The target is a bacterial transcriptional regulator of the ArsC family, and the sequence shown may be one domain of it. The site is a largely helical surface, bordered by loops, that mixes nonpolar, polar and charged side chains. The binder is a nanobody, and both chains are numbered sequentially, without an antibody numbering scheme.

Target sequence: MKLYHYPKCSTCKQAIKFLRERGADAQLINIVEQTPSAQELEQMLAIYNGNIKKLFNTSGIQYRELAIKDRLPALSTQQAIELLVNNGMLIKRPFLLLGGNSQVKGAVGFKPEEWSELLV

Starting nanobody: EVQLVESGGGLVQPGGSLRLSCAASGFTFSVNNLAWFRQAPGKEREGVSGIAIFLRITYYADSVKGRFTISSDNAKNTVYLQMNSLRPEDTAVYYCARIKNFVDGEIPESYVQYWGKGTLVTVSS

In silico complex, binder last:
Amino acid sequence: MKLYHYPKCSTCKQAIKFLRERGADAQLINIVEQTPSAQELEQMLAIYNGNIKKLFNTSGIQYRELAIKDRLPALSTQQAIELLVNNGMLIKRPFLLLGGNSQVKGAVGFKPEEWSELLV
Amino acid sequence: EVQLVESGGGLVQPGGSLRLSCAASGFTFSVNNLAWFRQAPGKEREGVSGIAIFLRITYYADSVKGRFTISSDNAKNTVYLQMNSLRPEDTAVYYCARIKNFVDGEIPESYVQYWGKGTLVTVSS
Repeated sequence: MKLYHYPKCSTCKQAIKFLRERGADAQLINIVEQTPSAQELEQMLAIYNGNIKKLFNTSGIQYRELAIKDRLPALSTQQAIELLVNNGMLIKRPFLLLGGNSQVKGAVGFKPEEWSELLV
Repeated sequence: EVQLVESGGGLVQPGGSLRLSCAASGFTFSVNNLAWFRQAPGKEREGVSGIAIFLRITYYADSVKGRFTISSDNAKNTVYLQMNSLRPEDTAVYYCARIKNFVDGEIPESYVQYWGKGTLVTVSS
């Protein structure tokens, strides 16, 4: 399983602690140094039923101050994925992917009850 | 095919100015990030400046802050580096590069996805 996180993010620290307490063996990846691949973002997009906005860090300063909400509709889905690949601070974190087969599971943002169900 | 074509290099005296251009093609310019690197004779290639085009966020190495300005023109798919108050230490081959992500600090060479061919800048009396 992979966890893309940002070290300075308190929610990411909570998620790492949650996984550690449950003995989950996750590869920790700094989302700024290595973003999820386009394929991994497409997998997460499918988990969220094509709702690309769910993958964006909408509470982030860059998202709000740069008015990304208003500029995003001008992008195709493929262009929006490319934007996220190239700008890890825009990606909603923590970003969790489990499995390596045709039934990929995952979530963005830390919600303990939701993540407990993913780990079963 | 990704192409990055630099121009505007040349010989200039100390204290002078040059503007470098990087014409980009083969990718969606507006959602990508571009940077300038330089390599002086006998030195390792180093990141000089970068721009996240969609976000309009810029980065500068400490050695060039206040002297160099990076900008972009989406209509021309071109990134510029305005270099003012040039010093002999700025003598180098300058490379345009398409990079992944940059946020907190330097632009390491490991972030580069594609290199331009380079343009020579010589600062000499």

Every structure and binding outcome here comes from computation, with no experiment behind it. Each variant is built on, and compared with, the best design so far, called the template. Changes are always in the nanobody.

At the start, nanobody V31 in CDR1 rests against target L75, E82 and L83, and its backbone hydrogen bonds to N86. Its neighbours N32 and N33 also hydrogen bond to target N86, with N32 reaching E82 as well. In CDR2, F54 lies against target I68, R71, L75 and L83, with a backbone hydrogen bond to R71. Nanobody L55 meets target L66, N87 and L90, while R56 sits near the similarly charged R71. From CDR3, N101 hydrogen bonds to the backbone of target V32.

The variant V31I/F54L/I57L/N101D is much less likely to bind, by the model. It cannot be placed reliably on the target, so there are no new contacts to read. Position 57 was only at the fringe, but the other changes enlarge a packed valine, remove a well-surrounded ring and put a charge beside the target's backbone. Any of these could be responsible.

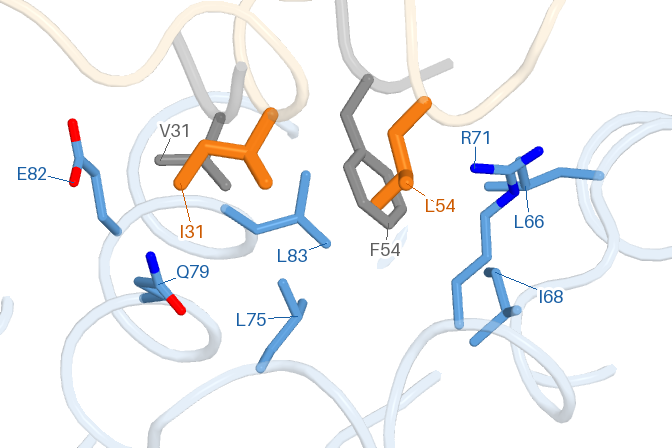
V31I and F54L near target I68, R71, L75, E82 and L83, with old side chains in gray, new ones in orange and target residues in blue. Each close-up shows one of several predicted models, with close polar atoms joined by dashes; the text follows the consensus of the predictions, so the two can differ.

T28D, in CDR1, is predicted to be helpful. The threonine only grazed target Q79 and E82, whereas the aspartate hydrogen bonds to Q79. A carboxylate is a good acceptor for a glutamine amide, and this bond seems to outweigh the nearby negative charge of E82. Elsewhere, nanobody I57 settles against target L66 and V31 loses touch with L75. This variant becomes the template.

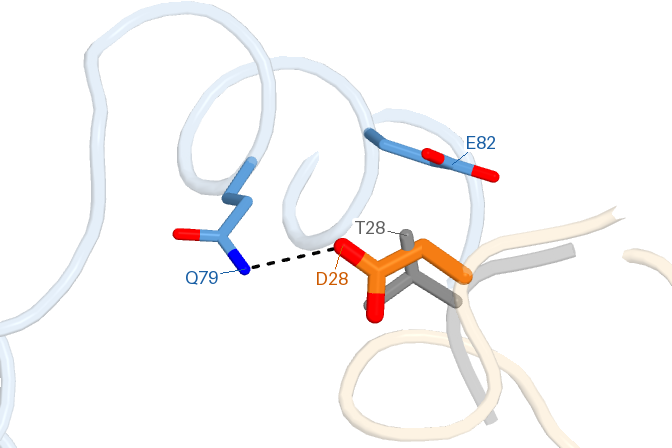
T28D beside target Q79 and E82.

Y111F, in CDR3, is predicted to be harmless but brings no gain. The tyrosine had no lasting contact, and the phenylalanine merely brushes target V32, so the hydroxyl probably had little to do. The template is unchanged.

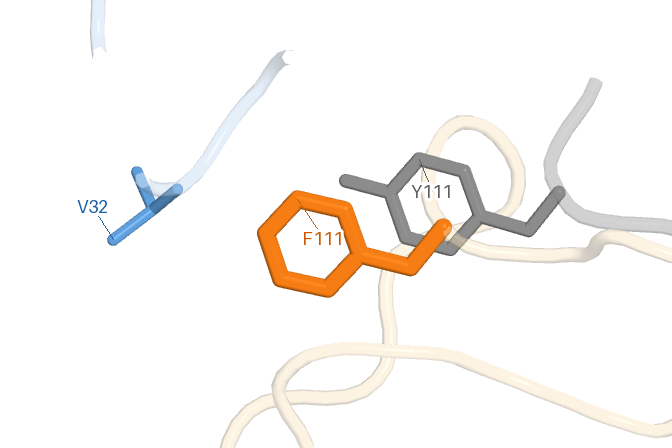
Y111F beside target V32.

With S30I/V103P/Y111F/Q113D, the nanobody is more likely to bind, by the model. The changed residues' own contacts do not explain why. Position 30 still just skims target Q79, P103 gives up the valine's packing on target V32, F111 only brushes that residue, and position 113 stays clear of the target. However, nanobody V31 regains target L75 and L55 now meets I68, so the benefit may be indirect, through how the loops sit. All four changes enter the template.

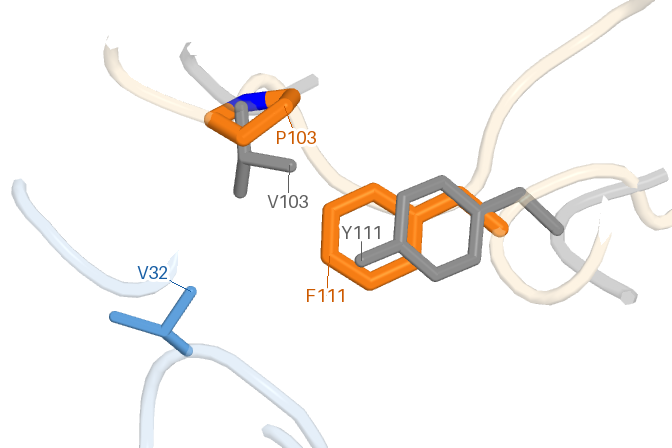
Y111F and V103P near target V32.

The model rates F54N/L55V/I57W/N101Q as very harmful. In CDR2, W57 makes broad new contact with target Q62, L66, N87 and L90. But N54 keeps only the backbone bond to R71, and V55 trades target I68, N87 and L90 for L66. Q101 preserves the asparagine's bonds to the backbone of target V32 and G88, and adds packing on V32. Nanobody V31 also loses target L75, and N33 its bond to N87. Uncovering the nonpolar patch under F54 is a plausible cause, and the template stays.

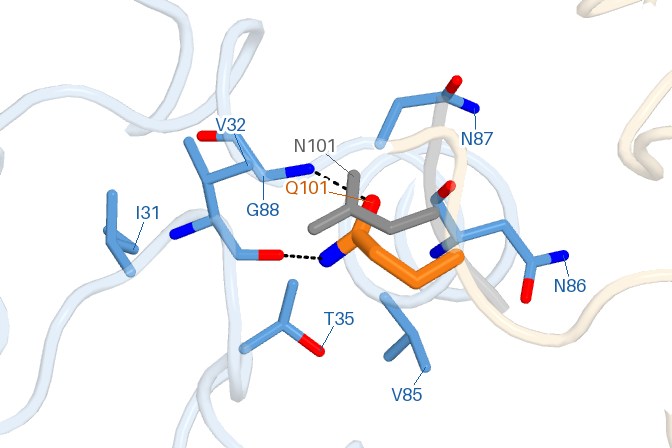
N101Q among target I31, V32, T35, N86, N87 and G88.

For F54E/R56Y/K100G, the prediction is a steep fall in the likelihood of binding, and no dependable complex emerges. R56Y removes a positive charge from beside target R71, and K100G removes a CDR3 side chain that lightly touched V85 and N86. F54E puts a carboxylate where a ring lay against leucines and an isoleucine, which could be costly even with R71 close by.

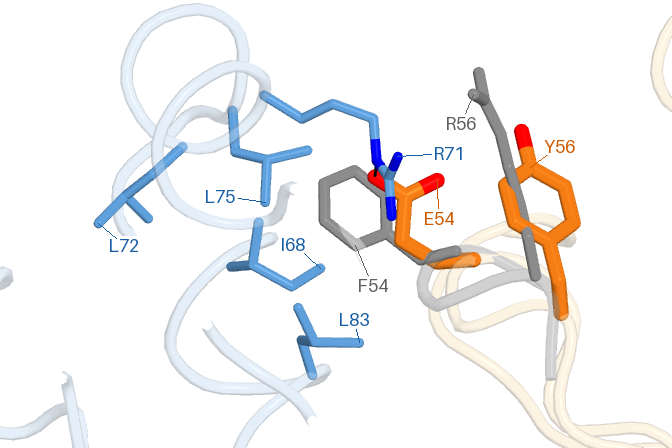
F54E and R56Y near target I68, R71, L72, L75 and L83.

D28Y/I30V/A52E/F111S is predicted to be strongly harmful. Y28 leans on target Q79 in place of the aspartate's hydrogen bond. V30 and S111 lose their faint contacts, and E52, like the alanine, hardly reaches target N87. Nanobody D104 gains a salt bridge to target K8, but L55 leaves I68 and N101 loses its bond to G88. The lost hydrogen bonds may contribute, though no single change can be blamed.

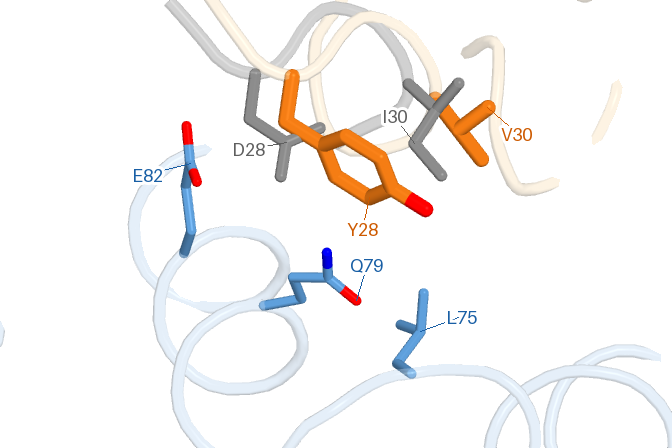
D28Y and I30V near target L75, Q79 and E82.

Predicted binding becomes far less likely with N32T/R56W/N101S. W56 packs against target R71, replacing a like-charge pairing. However, nanobody T32 makes neither of the asparagine's bonds to target E82 and N86, and S101 no longer bonds to the backbone of target V32 and G88. These shorter hydroxyl side chains probably cannot match the reach and geometry of an amide.

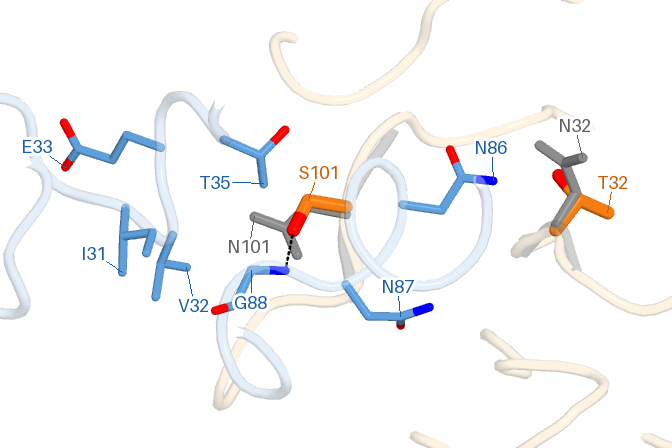
N101S and N32T near target V32, E33, N86, N87 and G88.

The single change A52I, in CDR2, comes out as neutral in the model. The larger side chain still only grazes target N87. Nanobody L55 gains packing on target A67 and a backbone bond to R71, and P103 meets target V32, but N101 loses its bond to G88. These shifts may cancel, and the template keeps its alanine.

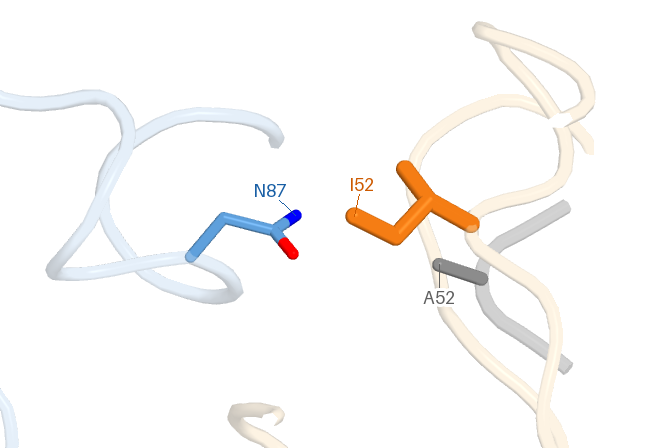
A52I beside target N87.

N32L/R56T/K100S is predicted to do substantial harm. Leucine is close to asparagine in size, but its side chain cannot hydrogen bond, and nanobody L32 has no lasting contact in place of the bonds to target E82 and N86. T56 also sits clear of the target, while S100 remains marginal near V85 and N86. Added packing of nanobody D28 on target Q79 does not compensate. The lost bonds at position 32 are the most evident explanation.

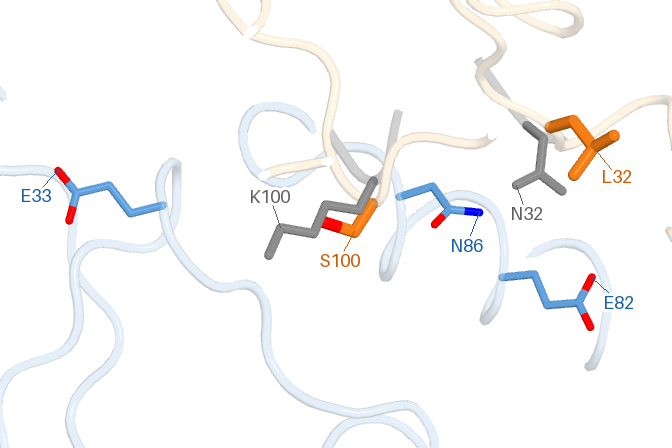
K100S and N32L near target E33, E82 and N86.

On its own, V31A makes binding less likely, by the model. The valine was nestled among target L75, Q79, E82 and L83. Alanine keeps the backbone bond to N86 but packs only on E82. Although nanobody D28 gains packing on target Q79 and I57 on Q62, the valine's methyl groups appear to be needed to fill this spot.

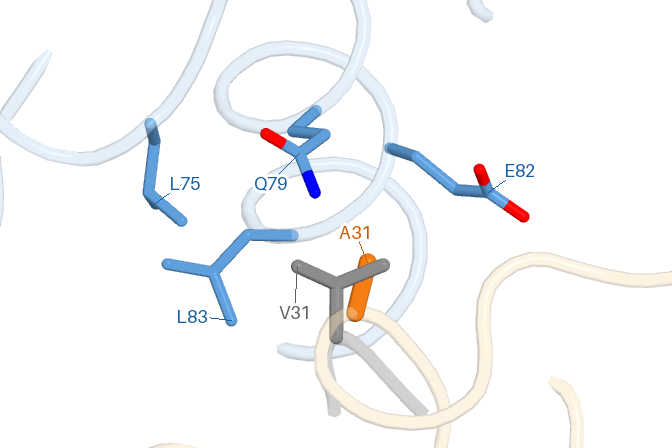
V31A among target L75, Q79, E82 and L83.

The predicted effect of N32D/L55I/R56G is harmful. Nanobody D32 keeps a bond to target N86 but loses the one to E82, as expected when an amide donor becomes a carboxylate facing another carboxylate. I55 holds target I68 and L90 but not N87, and G56 makes no contact. Nanobody F102 gains a backbone bond with target N86, while N33 loses its bond to N87. The template is retained.

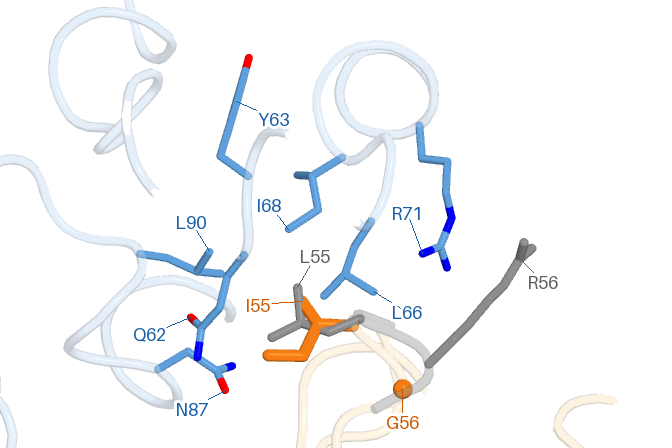
L55I and R56G near target L66, I68, R71, N87 and L90.

V31R/N101R/F111R leaves the nanobody much less likely to bind, by the model, which finds no convincing way to dock it. Long, charged arginines replace the snug V31, the backbone-binding N101 and the peripheral F111. Crowding at either of the first two is a reasonable guess, but there is no reliable structure to check it against.

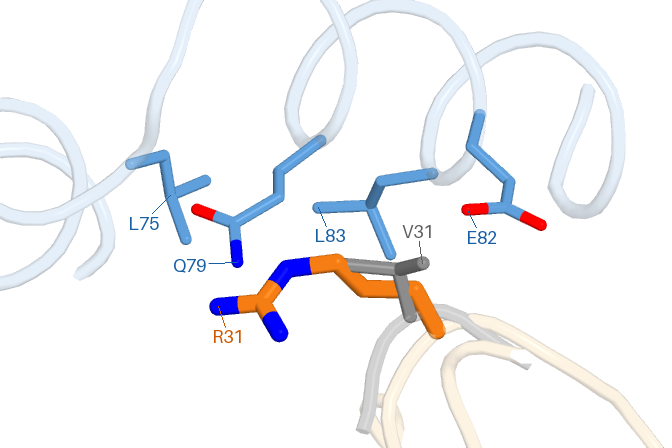
V31R among target L75, Q79, E82 and L83.

A large predicted penalty follows N33Y/F54I/R56S, and the binding arrangement becomes uncertain. Nanobody N33 had bonded to the backbone of target N86 and to N87, a role that a bulky tyrosine may not fit. Isoleucine at 54 is nonpolar but lacks the ring's broad face, and serine at 56 removes the charge near target R71. Their effects cannot be separated.

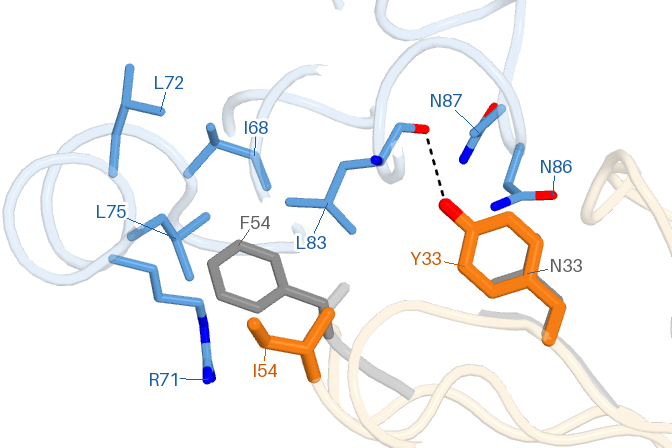
F54I and N33Y near target I68, R71, L75, L83, N86 and N87.

The combination A52I/S110R/F111H is predicted to be helpful. In CDR3, S110 had no lasting contact and F111 only brushed target V32. Now R110 forms a salt bridge with target E33, while H111 both hydrogen bonds to that glutamate and packs against it. I52 rests on target N87, and nanobody L55, K100 and N101 gain packing on target A67, N86 and V32, respectively. Since A52I alone was neutral, the pairing with E33 is the likelier source of the gain, though the changes may cooperate. All three join the template.

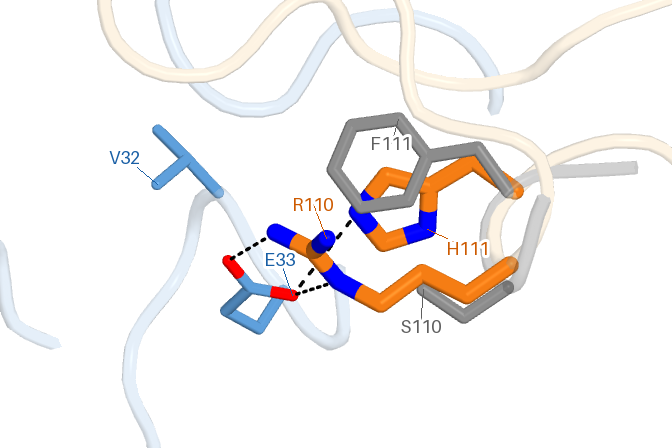
F111H and S110R near target V32 and E33.

F54P/N101L/D104L/R110L is, by the model, severely harmful, and yields no trustworthy complex. Proline removes the ring that lay on target R71, L75 and L83, and constrains the CDR2 backbone. The leucines cannot reproduce the template's polar side-chain contacts: N101 with the backbone of target V32 and G88, D104 with Y6 and K8, and R110 with E33. The template stands.

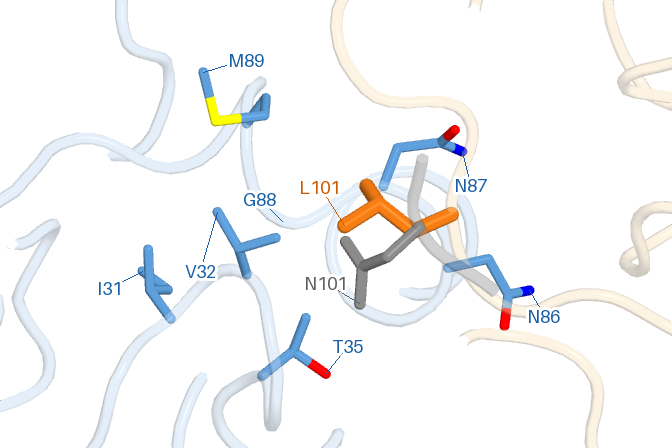
N101L among target I31, V32, T35, N86, N87 and G88.

The best design overall carries T28D/S30I/A52I/V103P/S110R/Y111H/Q113D relative to the start. It is predicted to be far more likely to bind, and its interface is modelled with confidence.

Final nanobody: EVQLVESGGGLVQPGGSLRLSCAASGFDFIVNNLAWFRQAPGKEREGVSGIIIFLRITYYADSVKGRFTISSDNAKNTVYLQMNSLRPEDTAVYYCARIKNFPDGEIPERHVDYWGKGTLVTVSS

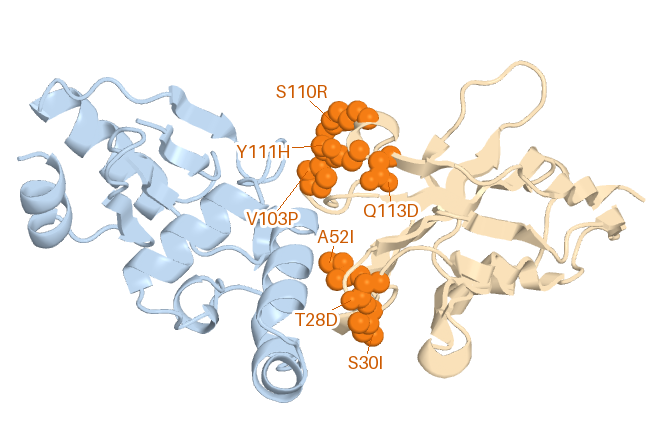
The whole final complex, with the target in pale blue, the nanobody in pale orange and side chains that differ from the start as orange spheres.

The predictions favor a nanobody that covers the nonpolar patch around target L75 and L83, using a compact branched side chain at position 31 and an aromatic ring at 54, with leucine at 55 reaching target A67 and L90. Beside this patch, they favor asparagines at 32, 33 and 101, whose amides bond to target E82, N86 and N87 and to the backbone of V32 and G88. At the edges, the favored design has an aspartate at 28 for target Q79, an aspartate at 104 for Y6 and K8, and arginine and histidine at 110 and 111 for target E33. Only the preferences at 28 and 31 are supported by changes made alone; the rest are inferred from contacts and combined changes.

The predictions argue against shrinking nanobody V31, replacing F54, or giving up the asparagines' hydrogen bonds. They also give no support to removing R56 merely because it lies near target R71: every variant that does so fares worse, although each also alters a well-connected position.